# Fitting a minibinder to the loops of glutathione peroxidase

How does a helical protein grip a surface made largely of loops? This site on a eukaryotic glutathione peroxidase mixes exposed backbone, aromatic rings and charged side chains, so a binder must cover greasy patches without leaving polar groups short of partners.

Target sequence: MGGFALGLGRILGVGLCSSLAVRSFAVTTKSKDMAESNANNVYAFTVKNNKGEDVSLEQYRGKVLLIVNVASLCGLTDTNYKELAELDDQFREAGLRILAFPCNQFGSQEPGTNEEIVCTRNKYKASFDLFDKIDVNGANTHPLYKYLKNAQSGWFGNGIKWNFTKFLVNKEGIPVERHAPTTPPSKLVPQIKKLLEQ

Starting binder, 83 residues: SAEEDARQGRIFLRLMEQLHVLVYRLHENDSEDDTEIQALVALIAKRVRLNAERRRALFFIVADLFSDHPKHRKRMFAIIRAN

Computed backbone of the complex, before any changes:
């Protein structure tokens, strides 16, 4: 009845190969976690795109970044997406990249699949970069957002308070500004121009 | 009760969204007239008077929403404390 095969599979899985694989895996994972926890800029981080593929933020080196947590069903969605699309059109060739991270943590206003979320962005004729859904608060906060929140605190703590919180990142990958959900993207134009000229 | 607390929590979240919408409109229009926002902040503060966690959340959200607008922020803090 396969008892030796099952027993050998379990023994080999737990024995030397499992021990070596676990130790190797743990070292690799611990080294990555320490690199991200000690990061000096956003380029140390990896995120997932809307297809679930890993994307290193190193590809954005030298760009000015606007990083925004988004939701499709928020009362702020229409106004923010229109203005984010306009900023992308106006400044993409100059070196602005808008990185949008769907998040369902505020009022459960991003319940959809990645495909539904992309469909919503496309209704605004927008081309800004849309990533996989993440947590921005709590135990499962994405490492990028742990870094952003620590680098640019809000008043009375660093937690994200609502959909459409905005971080501006300079060309060296340093978060230099944090803006409330209620700051329209168009009000960021003077700061974006300044960061692009540096 | 837990059931009533959950219902009040859902109402609180809807009021927080409305607060964000009103403040967005204030900034989008470059308006200084925060009268409607004052009324909403007072309403929320009254509703959560006996819930310390939600009162702290209201206080922190107001601080964040008006981070660059100290006159509005001071006015909203005064309203929260008064209710």
């Amino acid at each position: 009845m396969g008892g030796f095969a099952l027993g050998l599979g379990r023994i080999l899985g737990v024995g030397l190969c499992s021990s070596l694989a676990v130790r190797s895996f743990a070292v690799t994972t611990k080294s990555k976690d320490m690199a991200e926890s000690n990061a000096n800029n956003v380029y140390a981080f990896t995120v997932k795109n809307n297809k679930g593929e890993d994307v290193s933020l190193e590809q954005y080196r030298g760009k000015v970044l606007l990083i925004v947590n988004v939701a499709s069903l928020c009362g702020l969605t229409d106004t923010n997406y229109k203005e984010l699309a306009e900023l992308d059109d106006q400044f993409r060739e100059a070196g602005l990249r808008i990185l949008a991270f769907p998040c369902n943590q505020f009022g459960s206003q991003e319940p959809g699949t990645n495909e539904e979320i992309v469909c919503t962005r496309n209704k605004y004729k927008a081309s800004f970069d849309l990533f996989d859904k993440i947590d921005v608060n709590g135990a499962n906060t994405h490492p990028l957002y742990k870094y952003l929140k620590n680098a640019q605190s809000g008043w009375f703590g660093n937690g994200i308070k609502w959909n459409f919180t905005k971080f501006l990142v300079n060309k060296e990958g340093i978060p230099v500004e944090r803006h409330a959900p209620t700051t329209p993207p168009s009000k960021l134009v003077p700061q974006i121009k300044k960061l692009l000229e540096q | 009760s837990a059931e009533e607390d959950a219902r009040q929590g859902r109402i609180f979240l809807r009021l927080m969204e409305q607060l964000h919408v009103l403040v967005y409109r204030l900034h989008e229009n470059d308006s200084e007239d925060d009268t409607e926002i004052q009324a909403l902040v007072a309403l929320i503060a009254k509703r959560v008077r006996l819930n310390a966690e939600r009162r702290r959340a209201l206080f922190f959200i107001v601080a964040d929403l008006f981070s660059d607008h100290p006159k509005h922020r001071k006015r909203m803090f005064a309203i929260i404390r008064a209710n």

All structures and outcomes here are computed predictions, not measurements. Each variant is made from the best design so far, called the reference, and compared with it. Replacements are always in the binder, and target residues are identified as the target's.

## Acidic side chains and their neighbours

Q: What is the binding consequence of aspartate in place of Glu28, serine in place of Asp30 and glycine in place of Asp64?

A: Decline, and the predicted loss is large. In the reference, Glu28 lies near a like charge, the target's Glu83, while Asp30 forms a salt bridge with target Lys187 and Asp64 rests against target Lys161. Serine cannot keep that bridge and glycine has no side chain, but the variant yields no reliable pose to show what matters most.

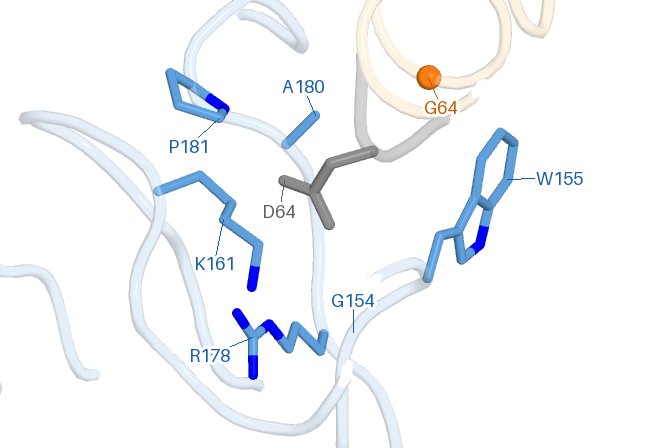
Glycine in place of Asp64 near target Lys161 and Ala180, with the old side chain gray, the new residue orange and target residues blue. Only one of the repeated predictions is pictured each time, with dashes for its possible hydrogen bonds; the description keeps to bonds found in a majority of the models.

Q: Does glutamine in place of Glu17, with isoleucine in place of Leu65, bring stronger binding than the reference?

A: No, predicted binding weakens sharply. Glu17, on helix 1, hydrogen-bonds to the target's Gly75 backbone and Gln109, and Leu65, on helix 3, touches target Thr182. Neutral glutamine may accept those bonds less well than a carboxylate, though the variant cannot be placed with confidence.

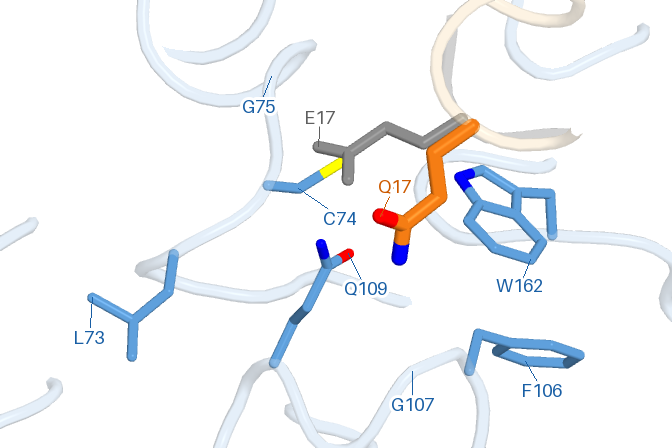
Glutamine in place of Glu17, laid onto the reference pose beside target Gly75 and Gln109.

Q: Is phenylalanine in place of Leu65 worth a try?

A: Not for binding, as little change is expected. The ring finds no steady partner, and Met16 loses touch with target Trp162. Elsewhere, Asp64 gains a hydrogen bond to target Thr182, Tyr24 reaches target Pro185 and Phe60 meets target Lys161. These shifts may cancel out, and leucine stays.

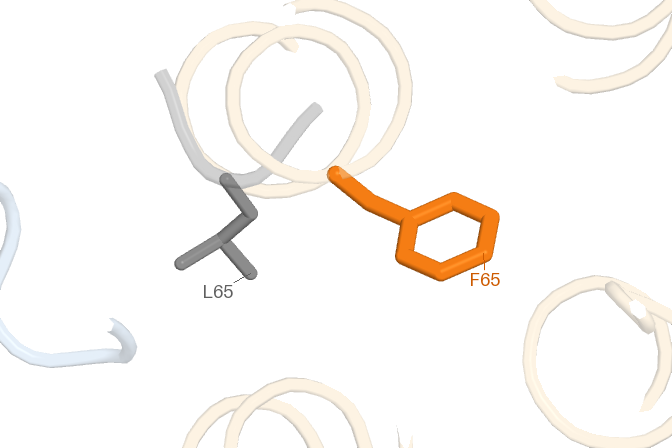
Phenylalanine in place of Leu65, with the old binder laid onto the new pose and no target residue near enough to draw.

Q: Is binding preserved with tyrosine in place of Asp64?

A: No, it is predicted to fall steeply. A small acid beside the target's Lys161 becomes a bulky, neutral ring. With no dependable pose, crowding and lost charge attraction both remain possible causes.

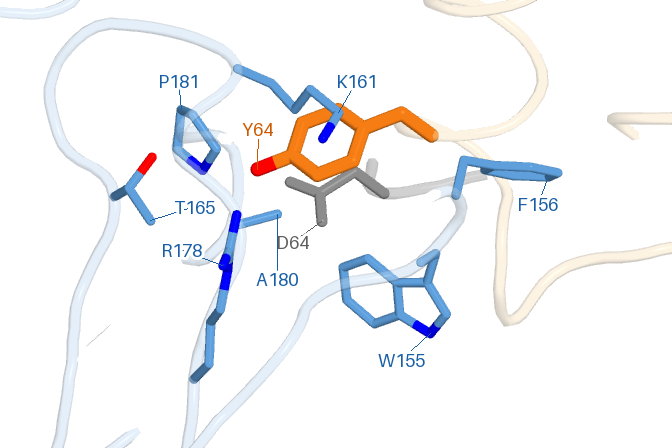
Tyrosine in place of Asp64, near target Trp155, Phe156 and Lys161.

## The middle of helix 1

Q: How would you characterise the effect of glutamine in place of Glu17, phenylalanine in place of Tyr24 and asparagine in place of Asp30?

A: Very unfavourable: modelled binding suffers badly. In the reference, Tyr24 lies against the target's Leu76, Thr79, Thr182 and Pro184. The replacements roughly preserve shape while removing a hydroxyl and two charges, which suggests that polar chemistry matters. No clear pose emerges, and no single replacement can be blamed.

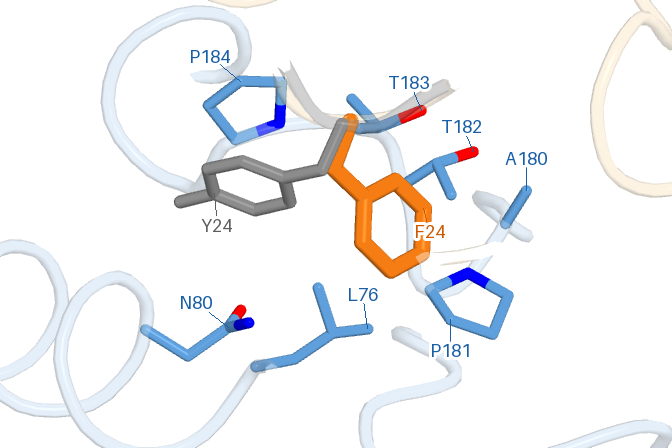
Phenylalanine in place of Tyr24, laid onto the reference pose near target Leu76, Thr182 and Pro184.

Q: What verdict describes the result of glutamine in place of His20, methionine in place of Val21 and phenylalanine in place of Ala63?

A: Decline, by a wide predicted margin. His20 nestles among the target's Leu76, Trp162, Pro181 and Thr182, Val21 meets target Gly75, and Ala63 faces target Trp155 and Phe156. Losing the histidine ring or enlarging the other two could spoil the fit, but the new arrangement is uncertain.

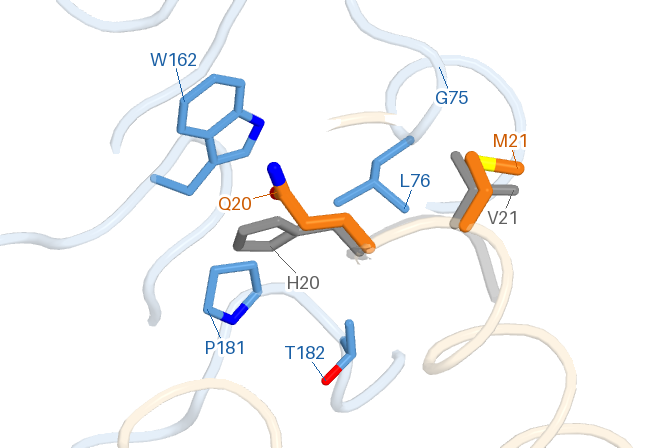
Glutamine in place of His20 and methionine in place of Val21, near target Gly75, Leu76 and Trp162.

## Helix 3 and the aromatic loop

Q: Does glycine in place of Asp64, on its own, strengthen binding?

A: No, computed binding weakens. The pose is unreliable, but tyrosine also does poorly here, so an acid near target Lys161 probably helps. Glycine may loosen the helix too. The loss is milder than when positions 28 and 30 also change, implying that those replacements together add a cost.

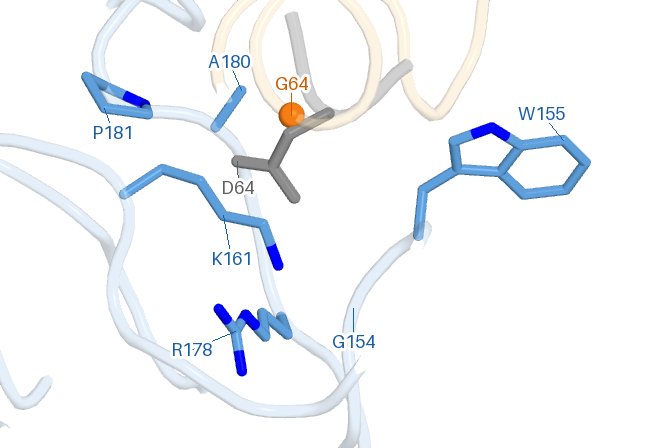
Glycine in place of Asp64, near target Lys161, Arg178 and Ala180.

Q: Is phenylalanine in place of Ala63 worthwhile by itself?

A: Not for binding, which is predicted to stay level. The ring touches the target's Trp155 and Phe156 just as alanine does, while Arg73 loses its contact with that tryptophan. Alanine stays. Since bulk is tolerated here, suspicion for the earlier loss shifts toward positions 20 and 21.

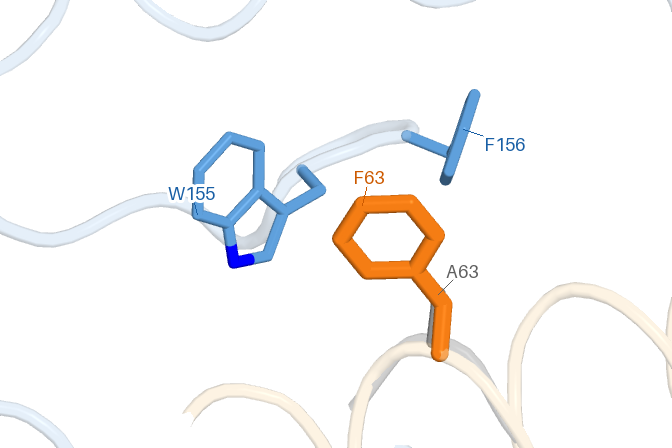
Phenylalanine in place of Ala63, beside target Trp155 and Phe156.

Q: Is binding preserved with methionine in place of Phe59 and valine in place of Phe60?

A: Yes, it is essentially preserved in the prediction. Both original rings lean on the target's Phe156. Met59 only grazes it, but Val60 keeps that contact and, along with Ile61, reaches target Lys161. Neither ring seems indispensable, though the reference remains unchanged.

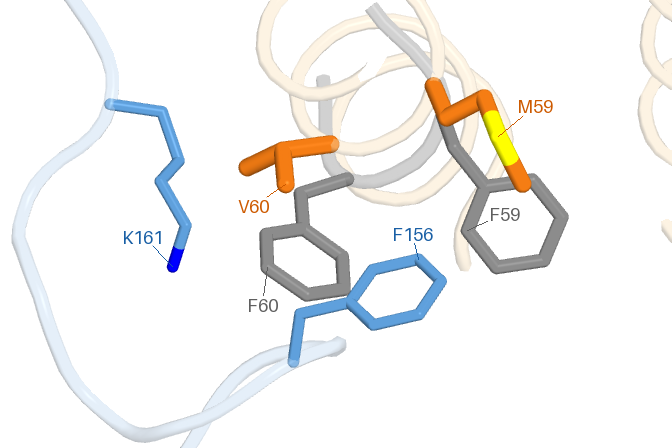
Valine in place of Phe60 and methionine in place of Phe59, with target Phe156 and Lys161.

## Around the target's Gly75 and Thr182

Q: How would you characterise isoleucine in place of Glu17 together with leucine in place of Phe60?

A: Unfavourable: predicted binding drops greatly. There is no trustworthy pose, but an isoleucine side chain cannot hydrogen-bond to the target's Gly75 or Gln109. Because position 60 accepts valine in the preceding variant, position 17 is the likelier cause.

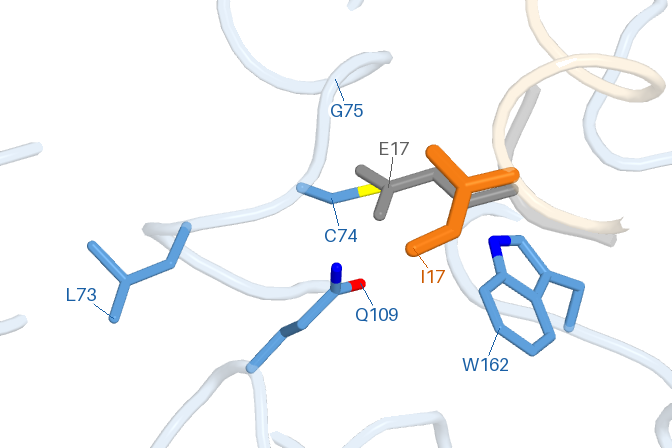
Isoleucine in place of Glu17, near target Gly75, Gln109 and Trp162.

Q: What follows from isoleucine in place of Leu65 alone?

A: Decline, according to the model. Lost contact with target Thr182 is a weak explanation, since phenylalanine gives that up without a net cost. Isoleucine branches next to the backbone and may suit the helix less well, though no firm pose confirms this. The steeper fall when Gln17 accompanies it again points to position 17.

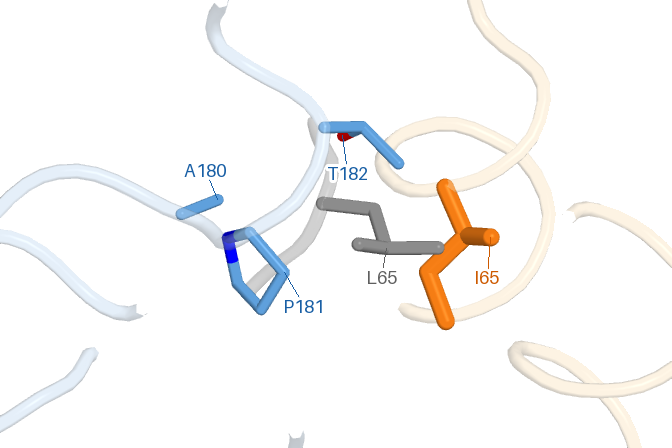
Isoleucine in place of Leu65, near target Ala180, Pro181 and Thr182.

Q: Does tyrosine in place of Glu17 give stronger binding than the reference?

A: No, much weaker binding is predicted. The model finds no convincing placement. Tyrosine can hydrogen-bond, but its large neutral ring probably cannot mimic a carboxylate at the target's Gly75 and Gln109, in keeping with the glutamine and isoleucine variants.

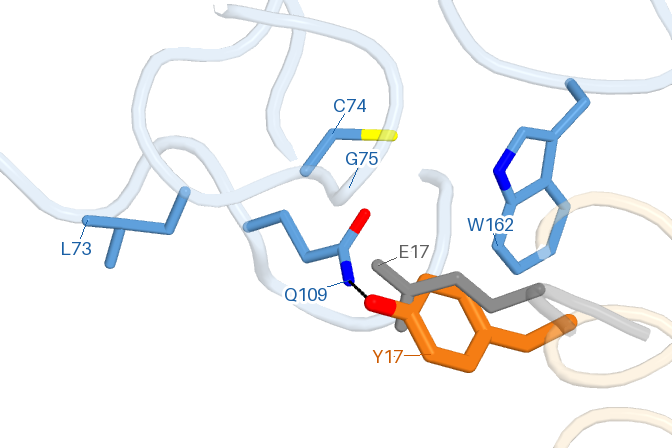
Tyrosine in place of Glu17, near target Cys74, Gly75 and Gln109.

## Around the target's Trp162

Q: Is phenylalanine in place of Leu13 worth a try?

A: Probably, yes: a large gain in binding is predicted. Leucine, on helix 1, touches only the target's Trp162. Phenylalanine keeps that contact and extends to target Phe106, Gly107 and Gln109, so its broad face plausibly buries surface that leucine leaves open. This variant becomes the reference.

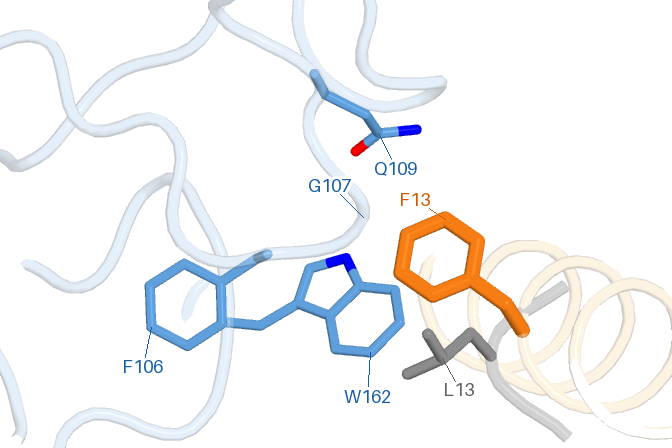
Phenylalanine in place of Leu13, with target Phe106, Gly107, Gln109 and Trp162.

Q: Is binding preserved with serine in place of Phe13 and histidine in place of Ile61?

A: No, modelled binding is greatly reduced. In the reference, both residues touch the target's Trp162. More polar side chains presumably strip away its hydrophobic cover, although the pose is unresolved and the two effects cannot be separated.

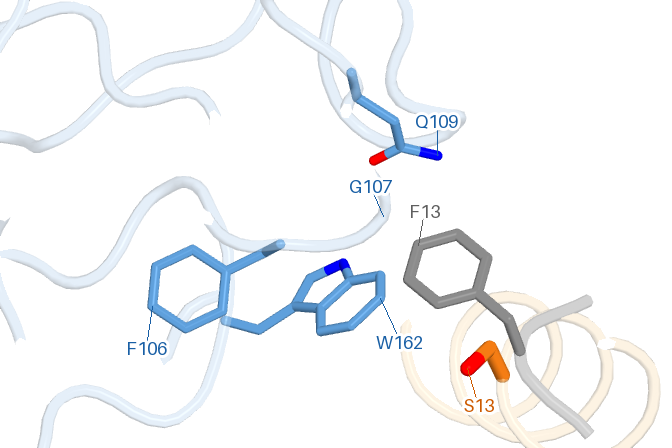
Serine in place of Phe13, near target Phe106, Gly107 and Trp162.

Q: What is the effect of tyrosine in place of Val23, glutamine in place of Phe60 and aspartate in place of Ile61?

A: Strongly unfavourable: binding is expected to suffer heavily. The original side chains meet the target's Thr182, Phe156 and Trp162, respectively. Burying a charge beside the tryptophan or crowding the threonine could be costly, but without a credible pose these remain guesses.

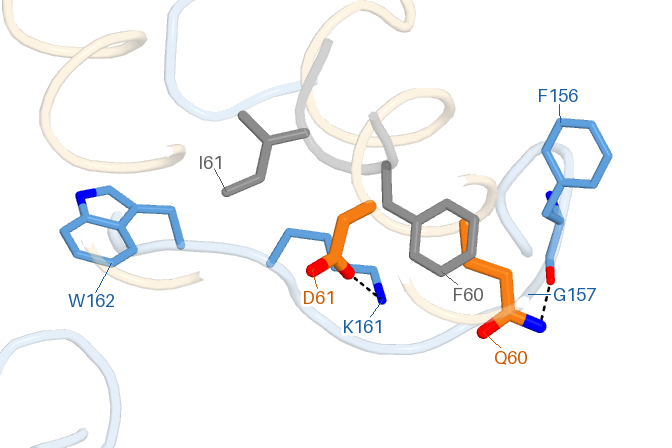
Glutamine in place of Phe60 and aspartate in place of Ile61, near target Phe156, Lys161 and Trp162.

## The target's charged and polar groups

Q: Which verdict sums up lysine in place of Glu28 with glutamate in place of Phe60?

A: Improvement, in the prediction. Lys28 turns a like-charge encounter with target Glu83 into a salt bridge and also touches target Pro184. Glu60 stays against target Phe156 while bridging to target Lys161. Better charge matching is the likely reason, though neither replacement is tested alone. Both enter the reference.

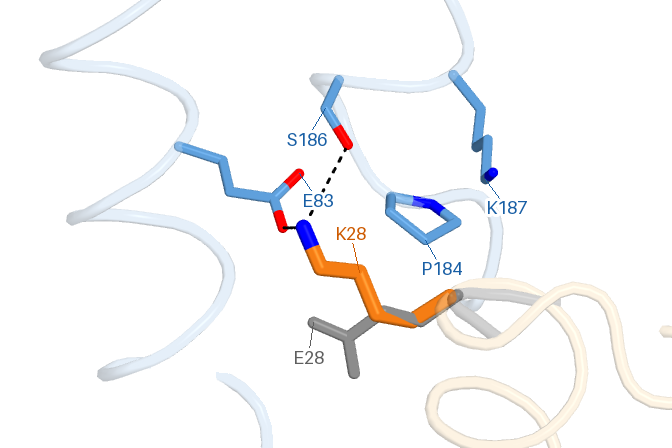
Lysine in place of Glu28, near target Glu83 and Pro184.

Q: Do aspartate in place of Glu17, glycine in place of Ala63 and methionine in place of Leu65 bring stronger binding?

A: Yes, stronger binding is predicted. Asp17 keeps the hydrogen bonds to the target's Gly75 and Gln109, though it no longer presses against target Gly75 or Trp162. Gly63 merely brushes target Trp155. Met65 touches target Thr182 and adds a backbone hydrogen bond to it, while Asp64 reaches target Ala180. The additions may outweigh the lost packing, but credit belongs to the set, and all three are kept.

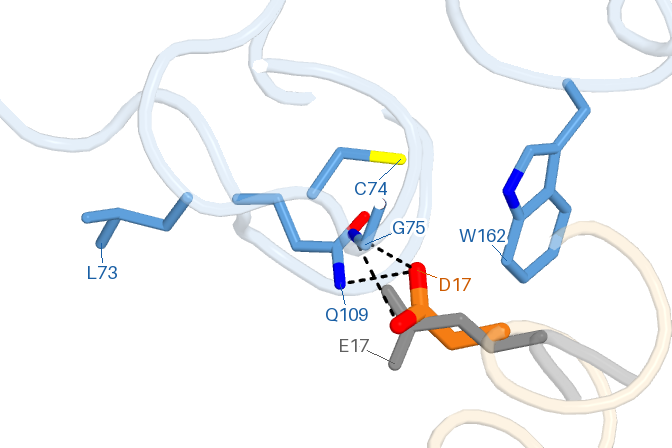
Aspartate in place of Glu17, near target Gly75, Gln109 and Trp162.

## The whole interface

The best design carries Phe13, Asp17, Lys28, Glu60, Gly63 and Met65. It has a confidently modelled interface and is predicted to bind far better than the start.

Its sequence: SAEEDARQGRIFFRLMDQLHVLVYRLHKNDSEDDTEIQALVALIAKRVRLNAERRRALFEIVGDMFSDHPKHRKRMFAIIRAN

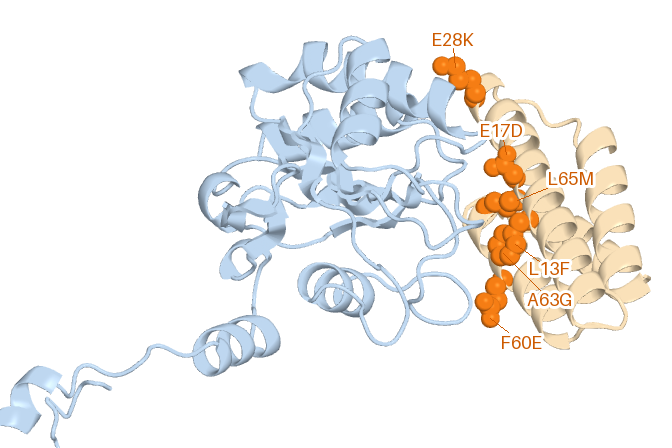
The final complex, with the target pale blue, the binder pale orange and side chains that differ from the start as orange spheres.

On helix 1, the predictions favour an aromatic ring at position 13 against the target's Gly107 and Trp162, and an acid at 17 for the target's Gly75 backbone and Gln109. His20 and Tyr24 pack broadly and Ile61 helps cover the tryptophan, although none of these is tested alone.

They also favour complementary charges: lysine at 28 for target Glu83, aspartate at 30 for target Lys187, and acids at 60 and 64 near target Lys161. Positions 59 and 63 appear permissive. The predictions argue against neutral side chains at 17, glycine or tyrosine at 64, isoleucine at 65, and making positions 13 and 61 polar together.